The target is a SirA-like protein from Gammaproteobacteria.

Target sequence: MIIAKTIDAKGLSCPLPLLKAKQGLHQIDAGECVEVLATDAGSVRDFHAFVALTAHVMVEFLEHQDHYRYVIQKA

Starting antibody Fv: VH: EVQLVESGGGLIQPGGSLRLSCAASGFRFSIYPMSWVRQAPGKGLEWVSVIDIFGNTYYADSVKGRFTISRDNSKNTLYLQMSSLRAEDTAVYYCARNNFIRLQYWGQGTMVTVSS VL: DIQMTQSPFTLSASVGDRVTITCRASQSIGRRLNWYQQKPGKAPKLLIYAVNNLQSGVPSRFSGSESGTDFTLTISSLQPEDFATYYCQQQLLGSITFGQGTKVEIK

Structure prediction before any mutation:
């Protein structure tokens, strides 16, 4: 797993974590990953909806004590 | 610690109905999709149903129209309402927590036997 | 409808052997392929997700790979605790499909 871009979206409200993730995915090559850190619980729903509509794969989803971690692999 | 405990299995006659429950603990229930997977004695795994975090439900063709998956996020409980049961529905029924594309945690299963 | 064809159905091996199990999807599924281990009387256990990512606590002797719609689980040096049944699983287009399983038995 190659994380080509890490996006710190902690403290940002929806839909900003997802929008930044989309921008990051545009900037990387297929097979590479974007890591996103977020605190808004609404980001979980945004990322579920997003991944369901795309060929990208959520390689990691972790609920930490004070944030969520997403790692999305570009198709 | 993530725990999933199934209950409600038993012996039922063909055409009967049965409701399975899965009690979840140790995690935030509402942010994970939840699945039912079954395994007939001596056979492989068969996915039965999933309910996502939005409440959308999906079913295997073999159970469509007969089974209903539901969840109660306030009680951390997943349900499977089974009706019009057939002998081929005889299986151990597992509750599983989805992490997007994977079934990361599984319960120990509850046995459903459909027999005259 | 995505069919997952797993082979072999049964495999006899000795401790220390390299074991390879394959799973073929009937159409492209991308990297949406997971592997599970099940021992008799126990619930399945996730081993590998998204082709080649090891679940926490899974020994490094387990690995996964892909070539097109063919997916492979490899055990580099079989251990006594690895005698079990292995399943591949896909999730695409709102459905979940398992392979038929591969039982790994002691030779």
């Amino acid at each position: 797993m190659i994380i080509a871009k890490t996006i710190d979206a902690k403290g940002l409200s929806c839909p900003l974590p997802l929008l930044k993730a989309k921008q990051g995915l545009h900037q990387i090559d297929a097979g590479e990953c974007v890591e996103v850190l977020a605190t808004d619980a609404g980001s979980v729903r945004d990322f579920h909806a997003f991944v369901a509509l795309t060929a990208h794969v959520m390689v990691e989803f972790l609920e930490h004590q004070d944030h969520y971690r997403y790692v999305i692999q570009k198709a | 610690e993530v725990q999933l405990v199934e209950s409600g299995g038993g012996l039922i006659q063909p055409g009967g109905s049965l409701r399975l429950s899965c009690a979840a603990s140790g995690f935030r229930f509402s942010i994970y999709p939840m699945s039912w997977v079954r395994q007939a004695p001596g056979k492989g795994l068969e996915w039965v149903s999933v309910i996502d975090i939005f409440g959308n439900t999906y079913y295997a063709d073999s159970v469509k129209g007969r089974f209903t998956i539901s969840r109660d996020n306030s009680k951390n409980t997943l349900y499977l309402q089974m009706s019009s049961l057939r002998a081929e529905d005889t299986a151990v029924y597992y509750c599983a927590r989805n992490n997007f594309i994977r079934l990361q945690y599984w319960g120990q299963g509850t046995m459903v036997t459909v027999s005259s | 409808d995505i069919q997952m064809t797993q082979s072999p159905f049964t495999l006899s091996a000795s401790v220390g052997d390299r074991v390879t199990i394959t799973c073929r999807a009937s159409q492209s599924i991308g990297r949406r392929l997971n592997w599970y281990q099940q021992k008799p009387g126990k619930a399945p256990k996730l081993l590998i997700y998204a082709v080649n990512n090891l679940q926490s606590g899974v020994p490094s002797r387990f690995s996964g790979s892909e070539s097109g719609t063919d997916f492979t689980l490899t055990i580099s040096s079989l251990q006594p605790e690895d005698f079990a049944t292995y399943y591949c699983q896909q999730q695409l287009l709102g459905s979940i499909t398992f392979g038929q399983g591969t039982k790994v038995e002691i030779k």

All structures and binding outcomes here are predictions from modelled interfaces, not measurements.

Round 1 changes heavy-chain Q to E at position 104 and light-chain Q to R at position 55, numbering sequentially along each chain. Predicted affinity is higher. Neither position holds a steady target contact before or after, and heavy-chain I53 loses a backbone hydrogen bond to target R45, so the contacts do not explain the gain. Both changes enter the current lead.

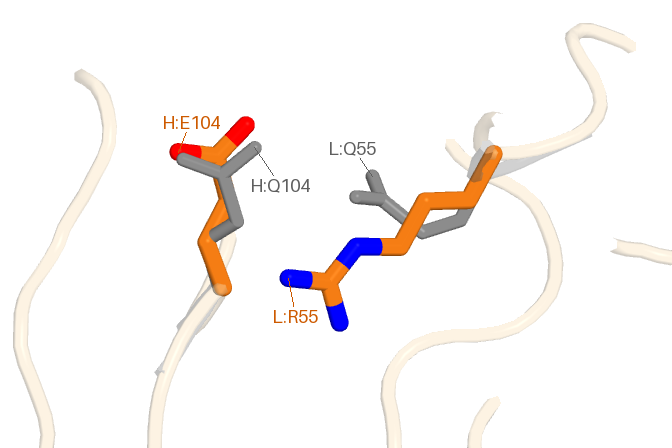
Heavy-chain Q to E at 104 and light-chain Q to R at 55, with old side chains gray and new ones orange; target residues, blue in close-ups, are too distant to appear. In every panel, a dashed line is a polar contact in that particular model; the text goes by what most predictions agree on, which may be fewer bonds.

Round 2 changes heavy-chain F to W at position 100, in CDR-H3. The modelled interface deteriorates sharply. F100 nestles against target F47, H48, V51, M58 and F61, a largely hydrophobic patch spanning helix and strand. W100 keeps only H48 and F61, and heavy-chain I31, P33 and I53 also lose packing. Despite new contacts elsewhere, the larger ring seems to fit poorly, and F100 stays.

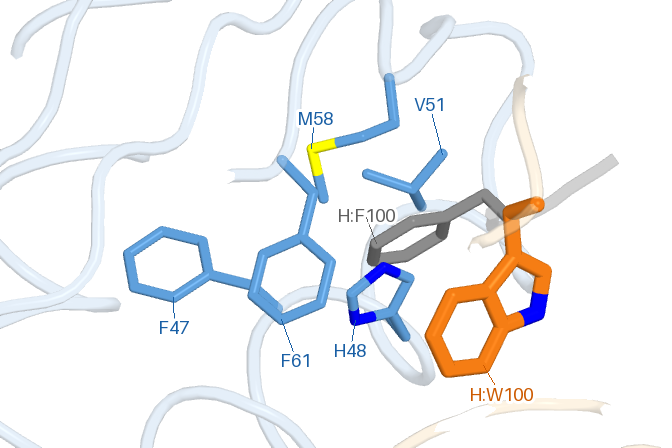
Heavy-chain F to W at 100, with target F47, H48, V51, M58 and F61.

In round 3, the heavy chain takes R to M at position 28 and F to L at position 54. Predicted affinity is much lower. R28 forms a salt bridge with target E63 and a hydrogen bond with Y68, whereas nonpolar M28 only grazes them. In CDR-H2, L54 retains target R45 and A49 but loses H48. Either loss could be responsible, and both changes are dropped.

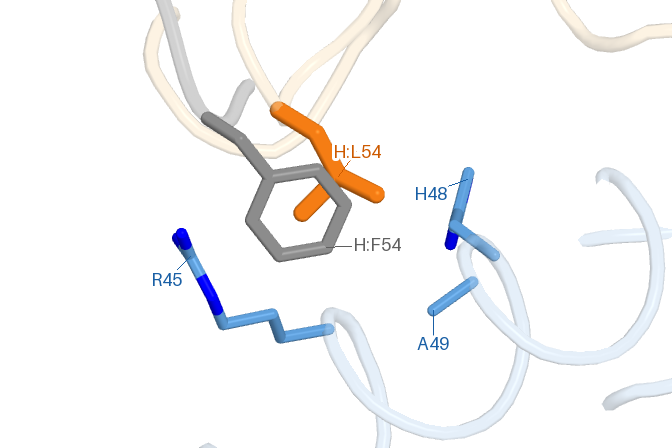
Heavy-chain F to L at 54, with target R45, H48 and A49.

Round 4 makes light-chain S to I at position 95, in CDR-L3. The modelled interface improves, and I95 joins the current lead. Neither side chain steadily touches the target. An effect on loop shape is possible, but the contacts offer no explanation.

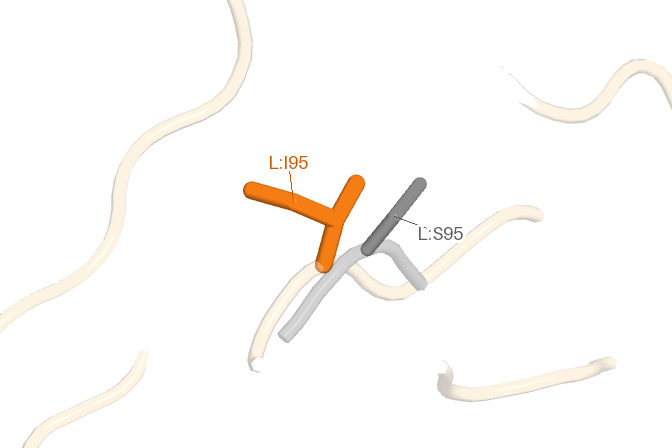
Light-chain S to I at 95, with no target residue near enough to draw.

Round 5 pairs heavy-chain P to T at position 33 with F to W at position 100. The result is far lower predicted affinity. T33 gives up the proline's packing against target H48. W100 now lies against target V51, V57 and M58, away from F47, H48 and F61. Tryptophan again fails to reproduce phenylalanine's fit, and the current lead stands.

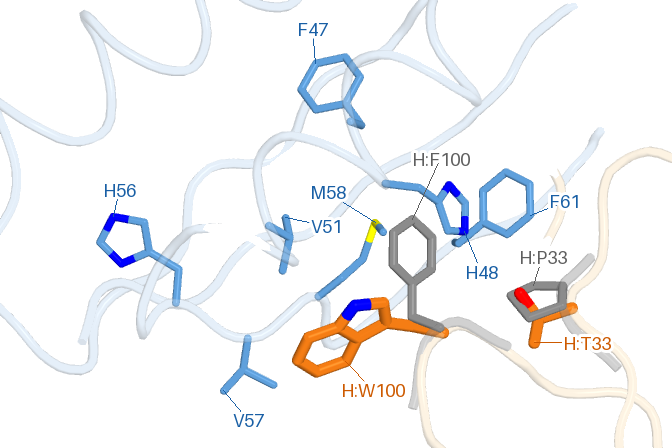
Heavy-chain P to T at 33 and F to W at 100, with target F47, H48, V51, M58, F61 and neighbours.

Round 6 alters heavy-chain CDR-H1, with I to G at position 31 and Y to H at position 32. The modelled interface deteriorates markedly. I31 packs against target V44 and F61, while glycine, lacking a side chain, merely brushes F61. H32 preserves the tyrosine's contact with F61, and light-chain Y49 loses packing against target E60. Lost hydrophobic bulk at 31 is a plausible cause, though not isolated. Neither change is kept.

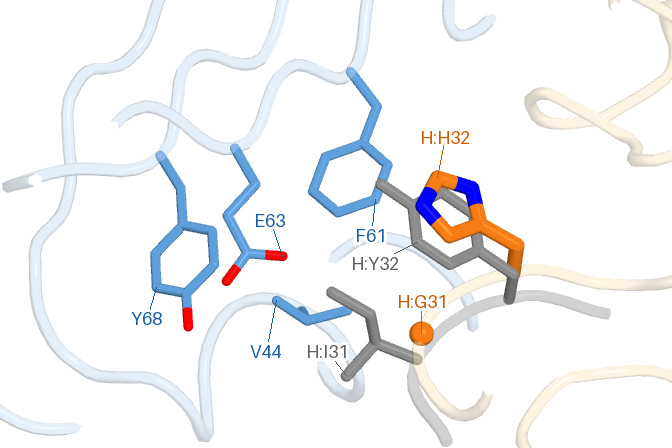
Heavy-chain I to G at 31 and Y to H at 32, with target V44, F61, E63 and Y68.

Round 7 tries heavy-chain I to Y at position 53 and F to K at position 54. Predicted affinity is much lower. The original pair covers the target helix at V44, R45, H48 and A49. The variant cannot be placed reliably, so its contacts are unknown. Tyrosine may crowd the helix, or lysine may be repelled by R45. The current lead is retained.

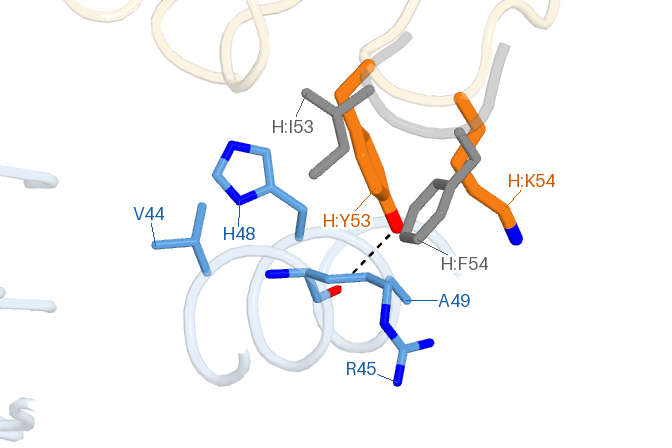
Heavy-chain I to Y at 53 and F to K at 54, with target V44, R45, H48 and A49.

Round 8 brings heavy-chain R to T at position 28 and N to L at position 98. Predicted affinity is higher, and both are carried forward. T28 hydrogen-bonds to target E63, replacing arginine's salt bridge and its bond to Y68. Position 98 has no steady target contact either way. Neither change can claim the gain alone, but the salt bridge appears dispensable here: a small hydroxyl offers the polar pairing that methionine could not.

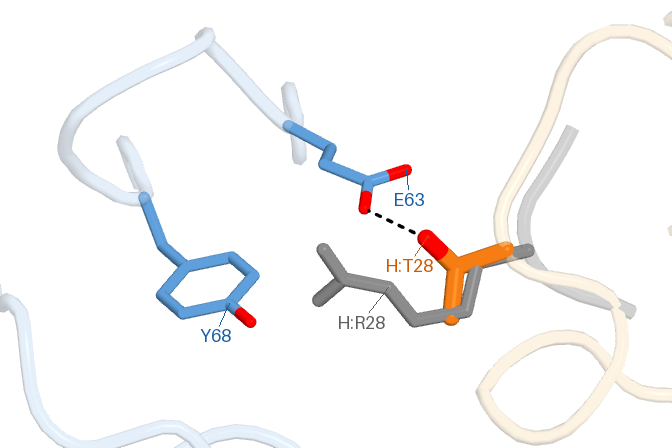
Heavy-chain R to T at 28, with target E63 and Y68.

Round 9 combines heavy-chain L to T at position 98 with light-chain I to R at position 95. The modelled interface deteriorates. None of these side chains engages the target steadily, leaving the decline unexplained by contacts. Both changes replace hydrophobic residues with polar ones, which might disturb the antibody's own packing. L98 and I95 stay.

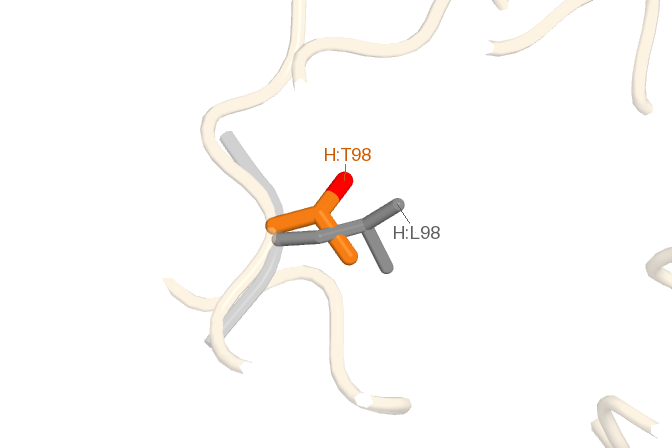
Heavy-chain L to T at 98, with no target residue in drawing range.

In round 10, heavy-chain CDR-H3 receives N to L at position 99 and R to Y at position 102. Predicted affinity ends up far lower. L99 packs against target E60 and F61 but cannot make asparagine's side-chain hydrogen bond to the F61 backbone. Y102 keeps the bond to the target V59 backbone but forfeits the salt bridge with E60. Heavy-chain F100 also shifts off target F47 toward A52 and V57. The new packing apparently cannot replace the polar anchors, and both changes are discarded.

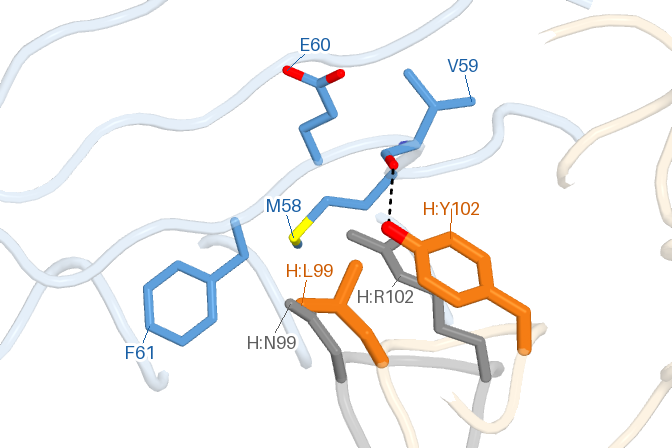
Heavy-chain N to L at 99 and R to Y at 102, with target M58, V59, E60 and F61.

Round 11 introduces heavy-chain Y to A at position 32 and F to R at position 100. The modelled interface deteriorates severely, with no dependable binding pose. In the current lead, both rings rest against target F61, and Y32 also hydrogen-bonds to E63. Removing them while putting a charge at a hydrophobic patch probably undermines the interface's core. Both aromatics remain.

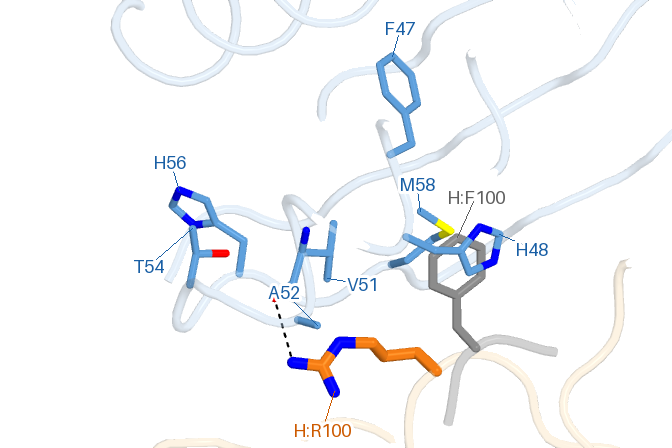
Heavy-chain F to R at 100, with target F47, H48, V51, M58 and neighbours.

Round 12 changes heavy-chain I to F at position 31 and F to Y at position 100. Predicted affinity is lower. F31 keeps target V44, F61 and E63 and adds Y68. Y100, however, leaves F47, H48 and F61 for V51 and V57, retaining M58, while heavy-chain P33 loses H48. The resemblance to round 5 suggests that even an added hydroxyl displaces the ring, though F31 could contribute. The pair is set aside.

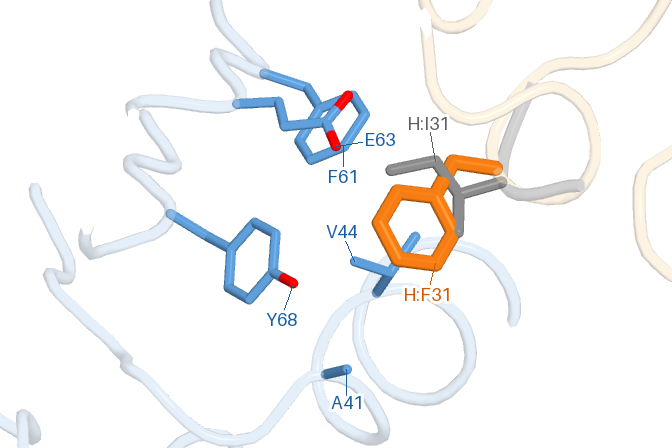
Heavy-chain I to F at 31, with target A41, V44, F61, E63 and Y68.

Round 13 makes heavy-chain F to P at position 54. The modelled interface deteriorates. Proline reaches target R45 but not H48 or A49. Heavy-chain I53 loses target V44, and I31 trades F61 for Y68. This lone change suggests that the broad ring helps seat the antibody on the helix, although proline may also distort the loop. F54 stays.

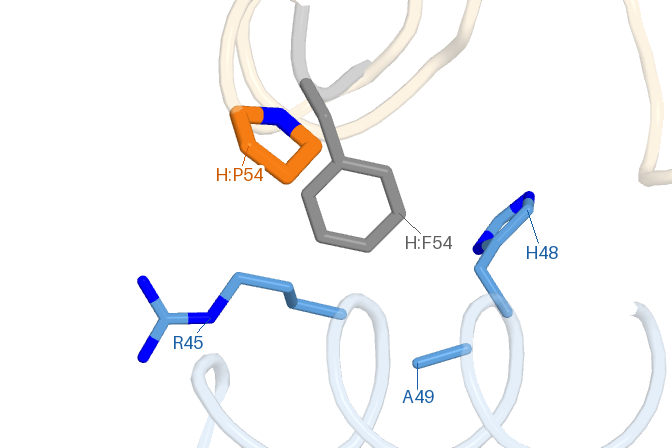
Heavy-chain F to P at 54, with target R45, H48 and A49.

Round 14 tests heavy-chain L to I at position 98 and light-chain L to G at position 93. Predicted affinity is essentially unchanged. Neither position has a steady target contact before or after, consistent with some tolerance here. The current lead is kept.

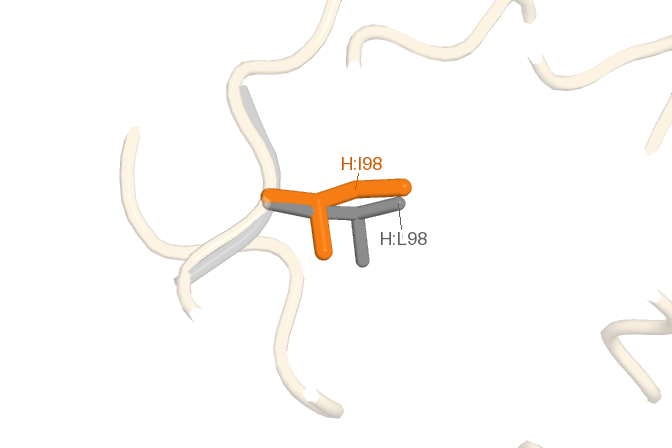
Heavy-chain L to I at 98, with no target residue close enough to show.

Round 15 changes heavy-chain R to V at position 102. Predicted affinity is lower. Short, nonpolar valine loses both the hydrogen bond to the target V59 backbone and the salt bridge with E60, and light-chain Y49 stops packing against E60. Arginine's reach and charge probably both matter, and R102 stays.

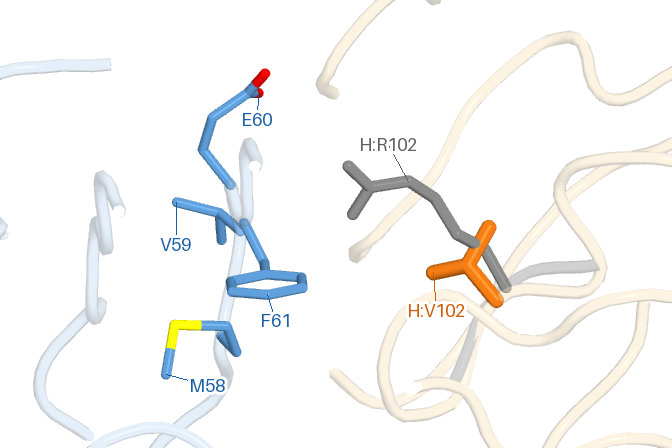
Heavy-chain R to V at 102, with target M58, V59, E60 and F61.

The best design is the lead from round 8, with a confidently modelled interface and much higher predicted affinity than the start. It carries heavy-chain T28, L98 and E104 and light-chain R55 and I95.

Final sequence: VH: EVQLVESGGGLIQPGGSLRLSCAASGFTFSIYPMSWVRQAPGKGLEWVSVIDIFGNTYYADSVKGRFTISRDNSKNTLYLQMSSLRAEDTAVYYCARLNFIRLEYWGQGTMVTVSS VL: DIQMTQSPFTLSASVGDRVTITCRASQSIGRRLNWYQQKPGKAPKLLIYAVNNLRSGVPSRFSGSESGTDFTLTISSLQPEDFATYYCQQQLLGIITFGQGTKVEIK

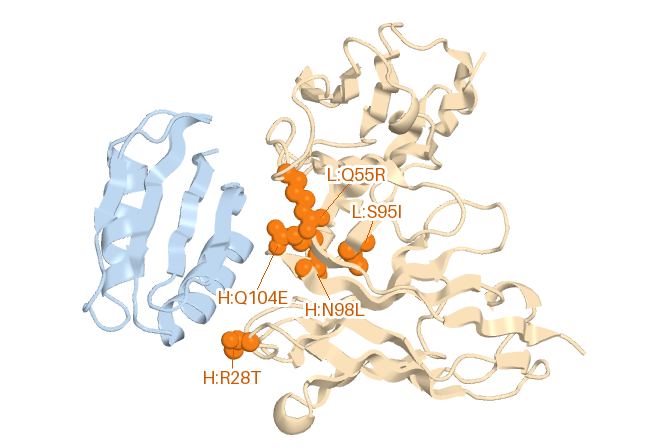
The final complex, with the target pale blue, the antibody pale orange and side chains that differ from the start as orange spheres.

Against this target, the predictions favor a snug hydrophobic core edged by polar bonds. Heavy-chain F100 suits the patch at target F47, H48, M58 and F61. Heavy-chain I31 and Y32 supply aliphatic and aromatic packing around target F61, while P33, I53 and F54 cover the helix around H48. Along the target strand, the favored heavy-chain residues are N99 for the F61 backbone, R102 for V59 and E60, and a hydrogen-bond donor such as T28 for E63. Light-chain R31, R32 and Y49, never varied, contact the rim.

The predictions argue against enlarging or charging heavy-chain position 100, stripping bulk from 31, 32 or 54, and trading away the polar anchors, though much of this evidence comes from paired changes. They favor preserving the core and exploring positions without direct contact, such as heavy-chain 98 and light-chain 95, where hydrophobic side chains accompany higher predicted affinity.